# Fitting a nanobody to an antitoxin, side chain by side chain

The target is an MbcA/ParS/Xre family antitoxin protein from Oceanospirillales, possibly just one domain of it. The site is mostly helical, with hydrophobic side chains flanked by charged ones.

Target sequence: MTSTNAREVPDEALVLGTAIANLRPLLDLTHAELHKIIGRDRKTIARSGIEPASPSGQLATLLIRVYRSAHVLMGDDNGVIHWLNTRNKAFGRQPKELLFTTQGLVSVVSYLDAHRGKV

Starting nanobody: QVQLVESGGGLVQAEGSLRLSCLVSGDTGDAYLMGWYRQAPGKQREFVARILVSGYISYADSVRGRFTISKDNSKKTLYLQMGSLQPEDTAVYYCRLSSVGDYWGQGTQVTVSS

This is the structural model for those sequences.
């Protein structure tokens, strides 16, 4: 392994940064929406990545969990987007609306985890 | 918590093929990376191949075109199909999974004879 980054950014931070950047369009999120969800803007993610253990890294991994759990239940990316943008009785609103606070994001994760356990 | 168990290593002739498997257990719902790394005697561990949560795949230049990474989510298994093996591919191969934590398997030895 050779170092190609003169700024000493750890590989794991760059990899998580790339992972969340790739995930954004799969959830039909704007750059501004992603920034609001995880607390880190596009320029900073591109330059410095996201340290997995940081607050932004933990929020990013929760958002990844939303995607993966929803994908298991819905079957494909279009199903995930549809589900996020469709009013859900359990929440009284679109699940996407909950992603913008930590408590809401955790609620969506918990909902999806519970429904995966019900097979 | 998360456990990774590699298998499929062994001795193989040059130009031969092997398929490595990595069985994953535990809660991996927040994992963003699964991948393969290798370490040859006297060398540092080096990147071989990875899959990101989006499905984006990368390979080290030294293996591109010869190795194929894949996964089977129903079996919770990551694969590395290695073709056109050469003596310089001899190494211990490690499975890696990254989430909030960073997890490694015990490794499986691959030895390519000339």
């Amino acid at each position: 392994m050779t170092s190609t980054n003169a700024r000493e950014v750890p590989d794991e931070a760059l990899v998580l940064g790339t992972a969340i950047a790739n995930l954004r369009p799969l959830l039909d999120l704007t750059h501004a929406e992603l920034h609001k969800i995880i607390g880190r803007d596009r320029k900073t993610i591109a330059r410095s990545g996201i340290e997995p253990a940081s607050p932004s890294g933990q929020l990013a991994t929760l958002l990844i969990r939303v995607y993966r759990s929803a994908h298991v239940l819905m079957g494909d990316d279009n199903g995930v987007i549809h589900w996020l943008n469709t009013r859900n009785k359990a929440f009284g609103r679109q699940p996407k609306e909950l992603l913008f606070t930590t408590q809401g994001l955790v609620s969506v994760v918990s909902y999806l985890d519970a429904h995966r356990g019900k097979v | 918590q998360v456990q990774l168990v590699e298998s499929g290593g062994g001795l193989v002739q040059a130009e031969g093929s092997l398929r490595l498997s990595c069985l994953v257990s535990g809660d991996t719902g927040d994992a963003y990376l699964m991948g393969w790394y290798r370490q040859a005697p006297g060398k540092q561990r080096e990147f071989v191949a990875r899959i990101l949560v989006s499905g984006y795949i990368s390979y080290a230049d030294s293996v591109r075109g010869r190795f194929t990474i894949s996964k089977d989510n129903s079996k919770k298994t990551l694969y590395l199909q290695m073709g056109s093996l050469q003596p310089e591919d001899t190494a211990v191969y490690y499975c890696r999974l990254s989430s909030v934590g960073d997890y490694w398997g015990q490794g499986t030895q691959v030895t390519v004879s000339s």

Numbering is sequential along each chain, not by an antibody scheme. Every structure and outcome here is computed, with binding predicted from modelled interfaces rather than measured. Each variant is built on and compared with the baseline, the best design so far. Replacements are always in the binder.

## 1. L33V

Q: What does the shorter side chain of L33V do in CDR1?

A: It brings a large predicted loss. L33 rests against the target's V15, whereas the variant has no reliable binding pose. Valine may be too short to reach that partner.

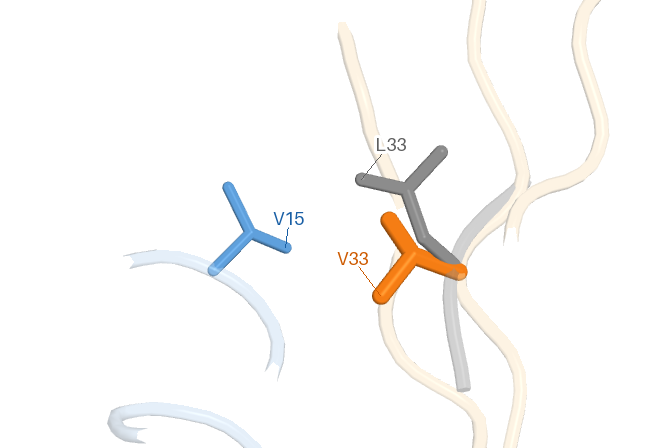
L33V beside target V15, with the old side chain gray, the new one orange and target residues blue. Here and below, any dashes link polar atoms that lie close in one sampled model; the text follows the consensus of the predictions, so the two can differ.

## 2. L52E

Q: How does the charge introduced by L52E fare in CDR2?

A: It is predicted to be tolerated, and the baseline stays. Glutamate keeps leucine's packing against target T18 and A19 and adds a hydrogen bond to N22. Meanwhile, binder R50 loses its salt bridge to target D11, and binder K71 nears the like-charged target R68. These effects may cancel.

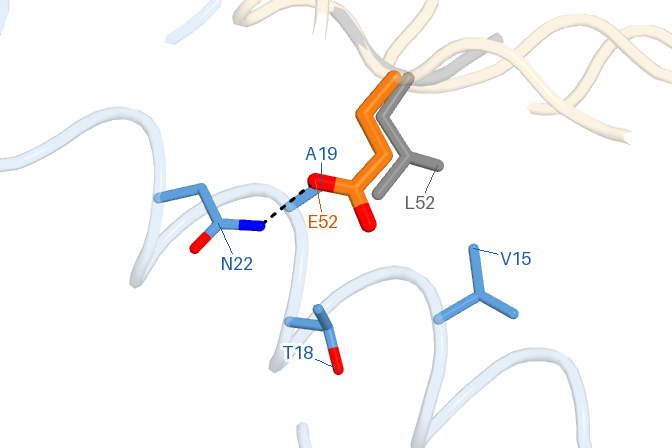
L52E with target T18, A19 and N22.

## 3. L52W/V53F

Q: What happens when L52W/V53F puts two aromatic rings in CDR2?

A: The variant is much less likely to bind, by the model, and finds no convincing pose. In the baseline, L52 lies against target T18 and A19, and V53 against I64, Y67 and R68. Crowding is plausible, but either ring could be responsible.

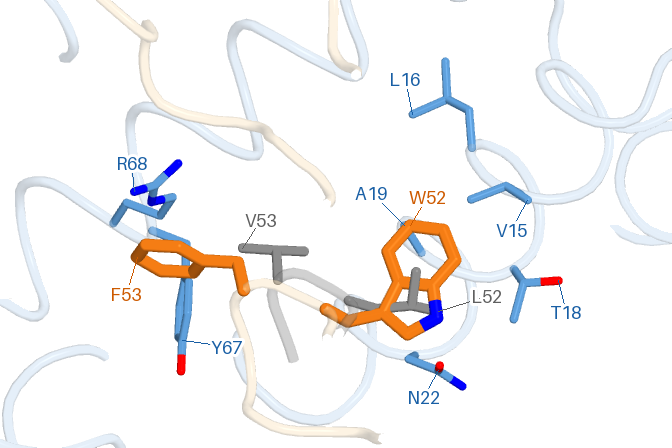
L52W/V53F with target T18, A19, Y67 and R68.

## 4. T28L/R50K

Q: How does T28L/R50K, spanning CDR1 and CDR2, compare?

A: The calculation strongly disfavors it, leaving the pose uncertain. T28 makes a backbone hydrogen bond to target R68, while R50 pairs with D11 and touches V15. Leucine might disturb the loop, or lysine might fail to match arginine's reach; the two are not separated.

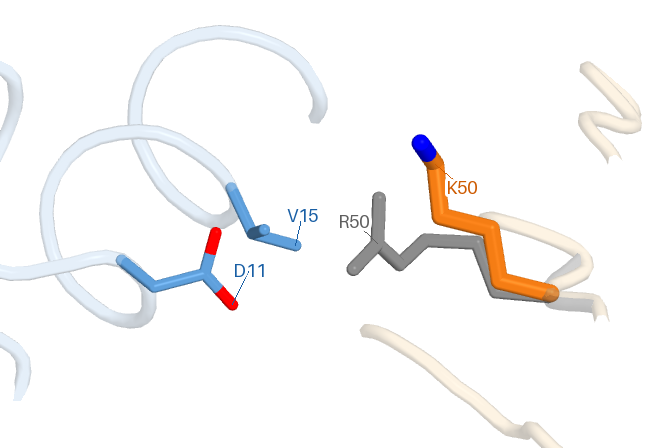
R50K with target D11 and V15.

## 5. Y32I

Q: What comes of trading a ring for a branched chain with Y32I?

A: This is predicted to be severely damaging. Y32 in CDR1 covers the target's hydrophobic V15, L16, A19 and I64, and with isoleucine no dependable complex emerges. A broad ring probably fills this patch in a way isoleucine cannot.

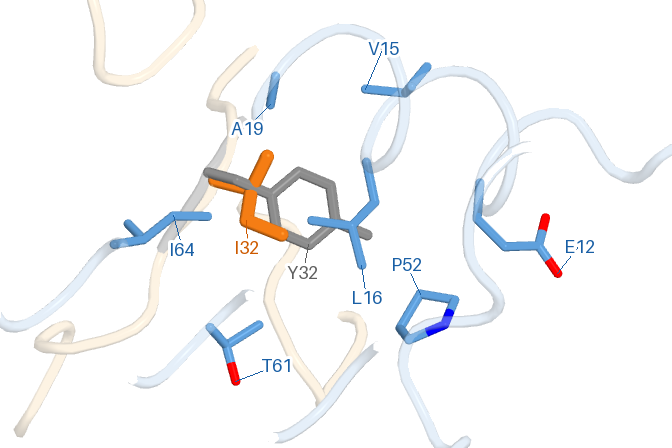
Y32I with target V15, L16, A19 and I64.

## 6. S54T

Q: What does the extra methyl group of S54T do in CDR2?

A: It makes a far poorer predicted binder. S54 sits against target N22, and the threonine variant cannot be placed with confidence. Space may be tight, though the contacts alone do not explain so large an effect.

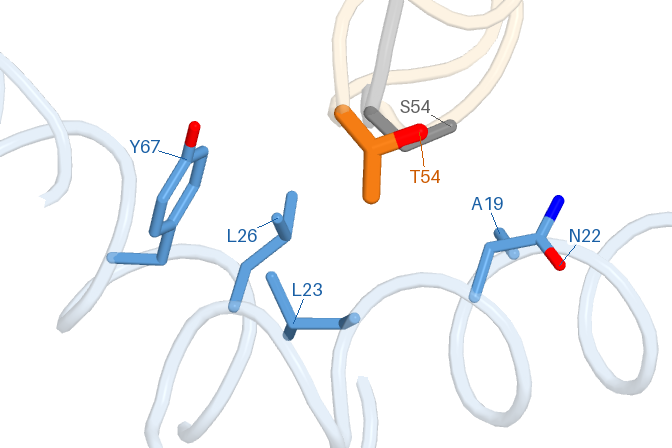
S54T with target A19, N22 and L26.

## 7. D30N

Q: How does the model respond when D30N removes a charge from CDR1?

A: With a large predicted loss. D30 leans on target T61, and the variant has no trustworthy pose. Asparagine is nearly the same size, so that packing offers no clear explanation.

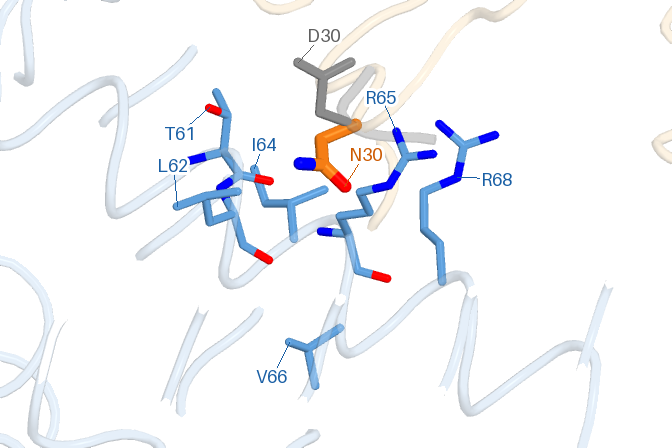
D30N with target T61, I64 and R65.

## 8. G29Q

Q: What follows when G29Q gives a CDR1 glycine a side chain?

A: The replacement is predicted to be advantageous and enters the baseline. Glycine only grazes target I64, R65 and R68, whereas glutamine lies against R65 and R116. Its long, neutral, polar side chain suits arginine neighbors, and the added contact apparently outweighs binder K71 approaching target R68.

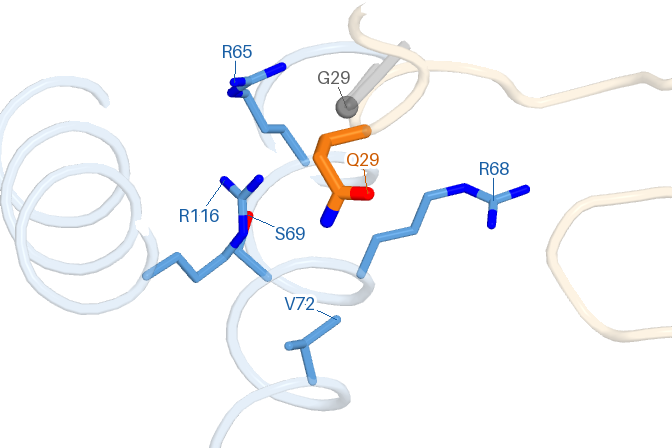
G29Q with target R65, S69 and R116.

## 9. D30Y

Q: What is the effect of placing a ring next door with D30Y?

A: Binding becomes far less likely, by the model. D30 now only brushes target T61, I64 and R65, yet tyrosine leaves the pose unresolved. Light contact need not mean room for a ring.

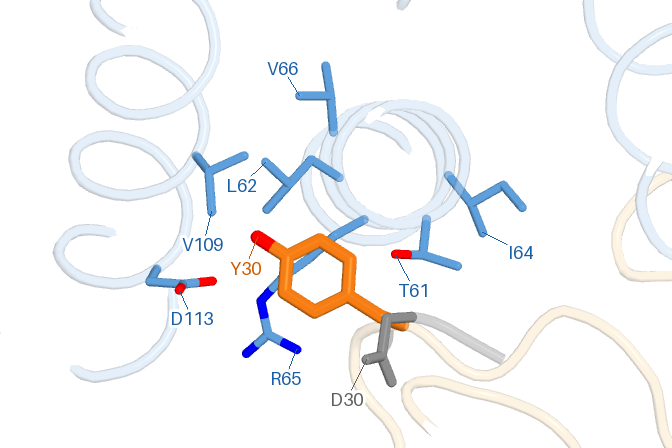
D30Y with target T61, I64 and R65.

## 10. S54D

Q: Where does S54D leave the design?

A: It is a poorer predicted binder. Aspartate keeps serine's contact with target N22 and even adds a hydrogen bond to it. The cost of its extra size or of partly burying a charge may exceed that benefit. Together with S54T, this suggests a preference for a very small side chain.

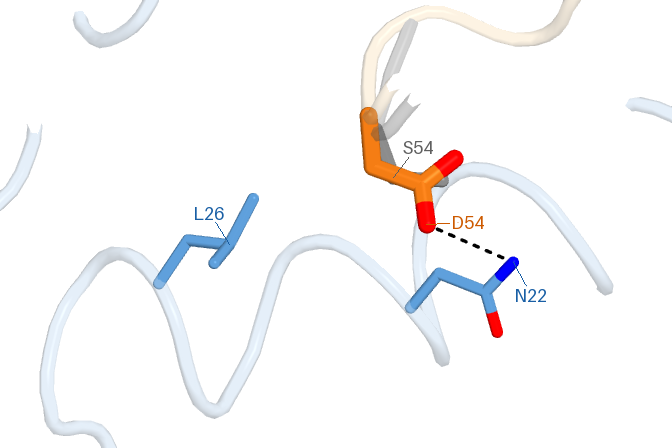
S54D with target N22 and L26.

## 11. L33M

Q: How does the unbranched side chain of L33M perform?

A: It delivers a large predicted gain and is carried forward. Methionine meets the same target residue as leucine, V15, so no new partner explains the result. Its length and flexibility may give a closer fit, consistent with the loss for the shorter valine.

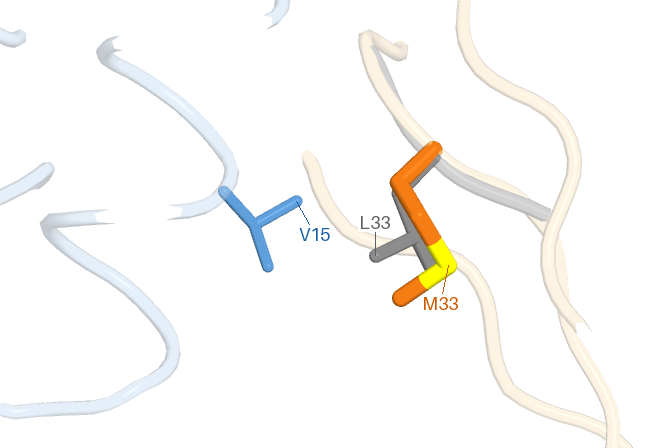
L33M with target V15.

## 12. R96Y

Q: What does R96Y do in CDR3?

A: It is heavily disfavored by the calculation, with no credible pose. R96, initially paired with target D11, forms a salt bridge with E12 in this baseline. Tyrosine cannot supply the positive charge that this acidic edge appears to need.

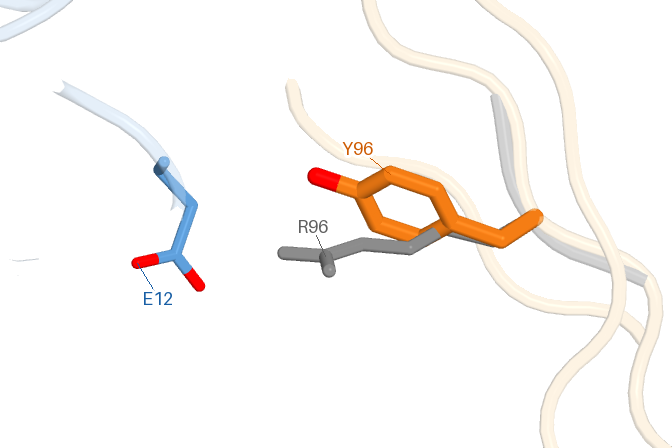
R96Y with target E12.

## 13. Y32F/D102A

Q: What results when Y32F/D102A removes a CDR1 hydroxyl and a CDR3 charge?

A: The variant is a better predicted binder and becomes the baseline. F32 retains tyrosine's contacts with target V15 and L16, exchanging A19, T61 and I64 for P52. D102 sat near the like-charged target E12, while alanine makes no lasting contact.

Elsewhere, binder S98 gains a hydrogen bond to target E12, V53 packs against I64, and V100 reaches Q58. A less polar ring and relief of repulsion are both plausible causes, but neither replacement is tested alone.

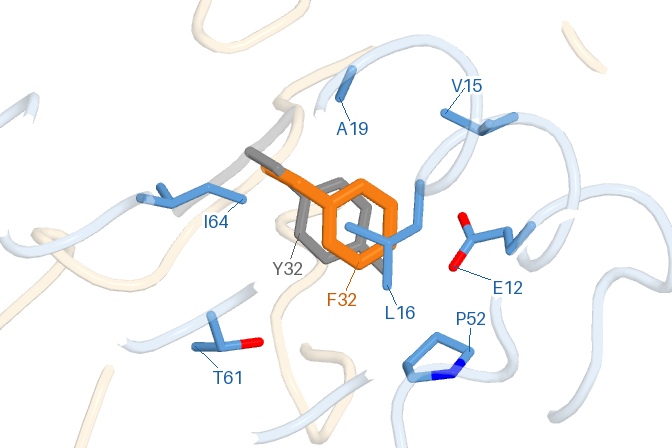
Y32F with target V15, L16, P52 and I64.

## 14. D27T/F32V

Q: How does CDR1 respond to D27T/F32V?

A: The pair is predicted to be highly damaging, and no firm pose is found. It removes both D27's salt bridge to target R65 and the ring covering V15, L16 and P52. Either loss could account for the result.

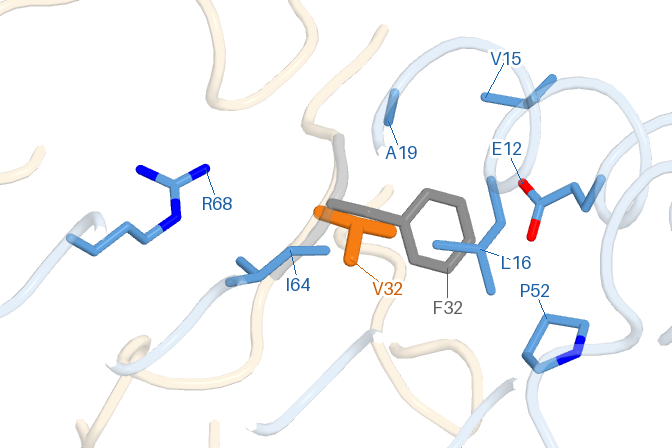
F32V with target V15, L16 and P52.

## 15. D30T

Q: What happens with the small, neutral threonine of D30T?

A: The calculation finds little difference, so the baseline keeps D30. Threonine preserves the contact with target T61 and also touches R65. Negative charge is therefore not essential in this baseline, and the earlier loss with asparagine remains unexplained.

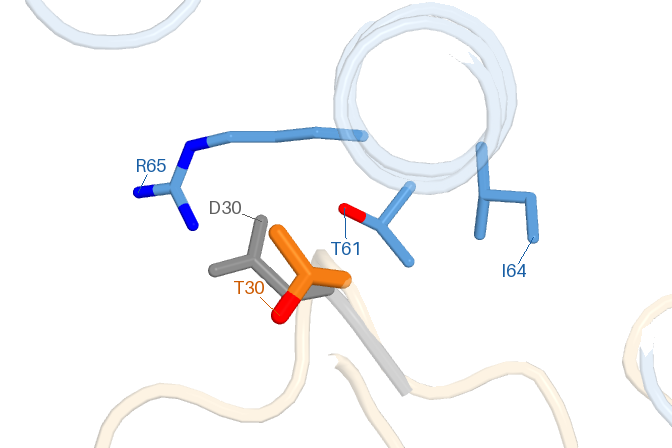
D30T with target T61, I64 and R65.

## 16. F32I

Q: How does F32I fare in the current baseline?

A: It is a much poorer predicted binder. The ring's packing on target V15, L16 and P52 gives way to an uncertain pose. As with Y32I, hydrophobicity alone seems insufficient without the aromatic shape.

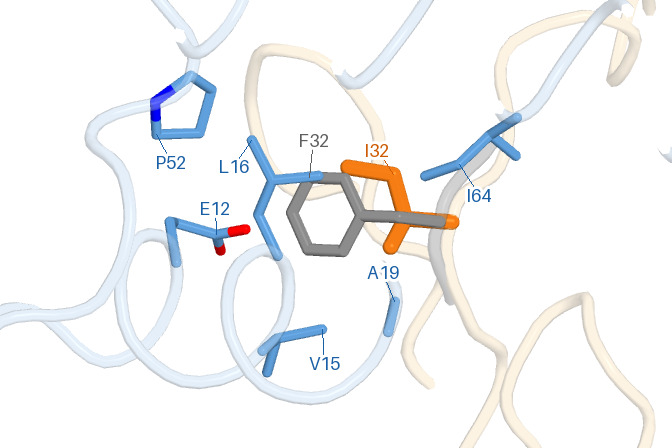
F32I with target V15, L16 and P52.

## 17. A31L

Q: What does enlarging a CDR1 alanine through A31L do?

A: A large predicted loss follows, with no settled pose. A31 hydrogen-bonds to target R68 through its backbone. Leucine has the same backbone atoms, but its bulk may keep the loop from approaching closely enough.

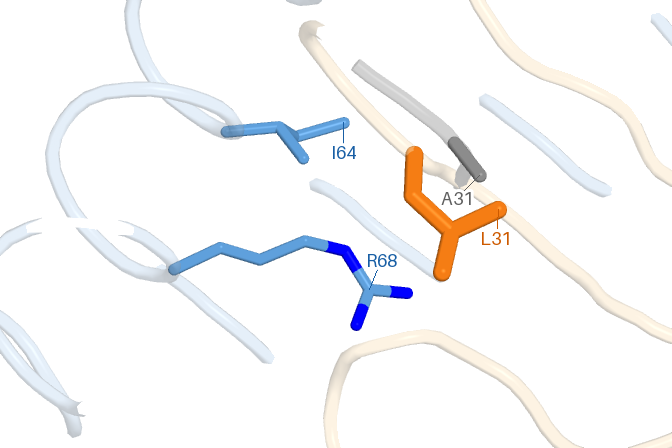
A31L with target I64 and R68.

## What this target wants

The best design carries G29Q/Y32F/L33M/D102A. It is a far better predicted binder than the start, with a confidently modelled interface.

Final sequence: QVQLVESGGGLVQAEGSLRLSCLVSGDTQDAFMMGWYRQAPGKQREFVARILVSGYISYADSVRGRFTISKDNSKKTLYLQMGSLQPEDTAVYYCRLSSVGAYWGQGTQVTVSS

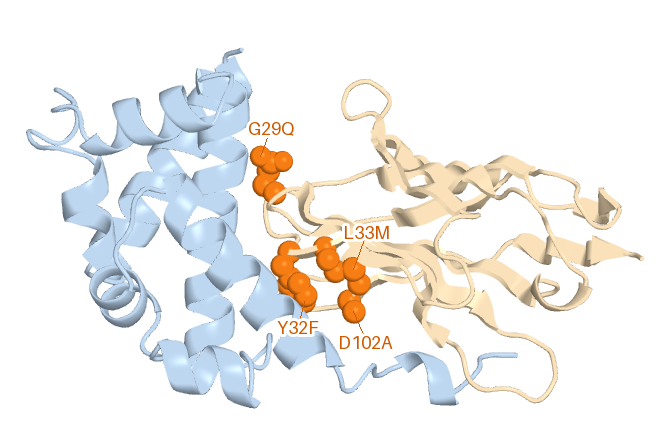
The final complex, with the target pale blue, the binder pale orange and side chains that differ from the start as orange spheres.

The predictions favor a hydrophobic center supplied by CDR1: an aromatic ring at binder position 32 over target V15 and L16, and methionine at 33 against V15. Beside these, binder L52 and V53 cover target T18, A19, I64, Y67 and R68, with glutamate tolerated at 52.

Around that center, they favor complementary polar groups. Binder R96 and S98 meet target E12, while binder D27 pairs with R65. Binder Q29 lies against target R65 and R116 and, in the final model, hydrogen-bonds to S69. Binder positions 31 and 54 do best left small, as alanine and serine, and 30 accepts aspartate or threonine.

The calculations argue against valine at 33, isoleucine at 32, asparagine or tyrosine at 30, tyrosine at 96, added bulk at 31 or 54, and paired rings at 52 and 53. T28L/R50K and D27T/F32V are also disfavored as pairs.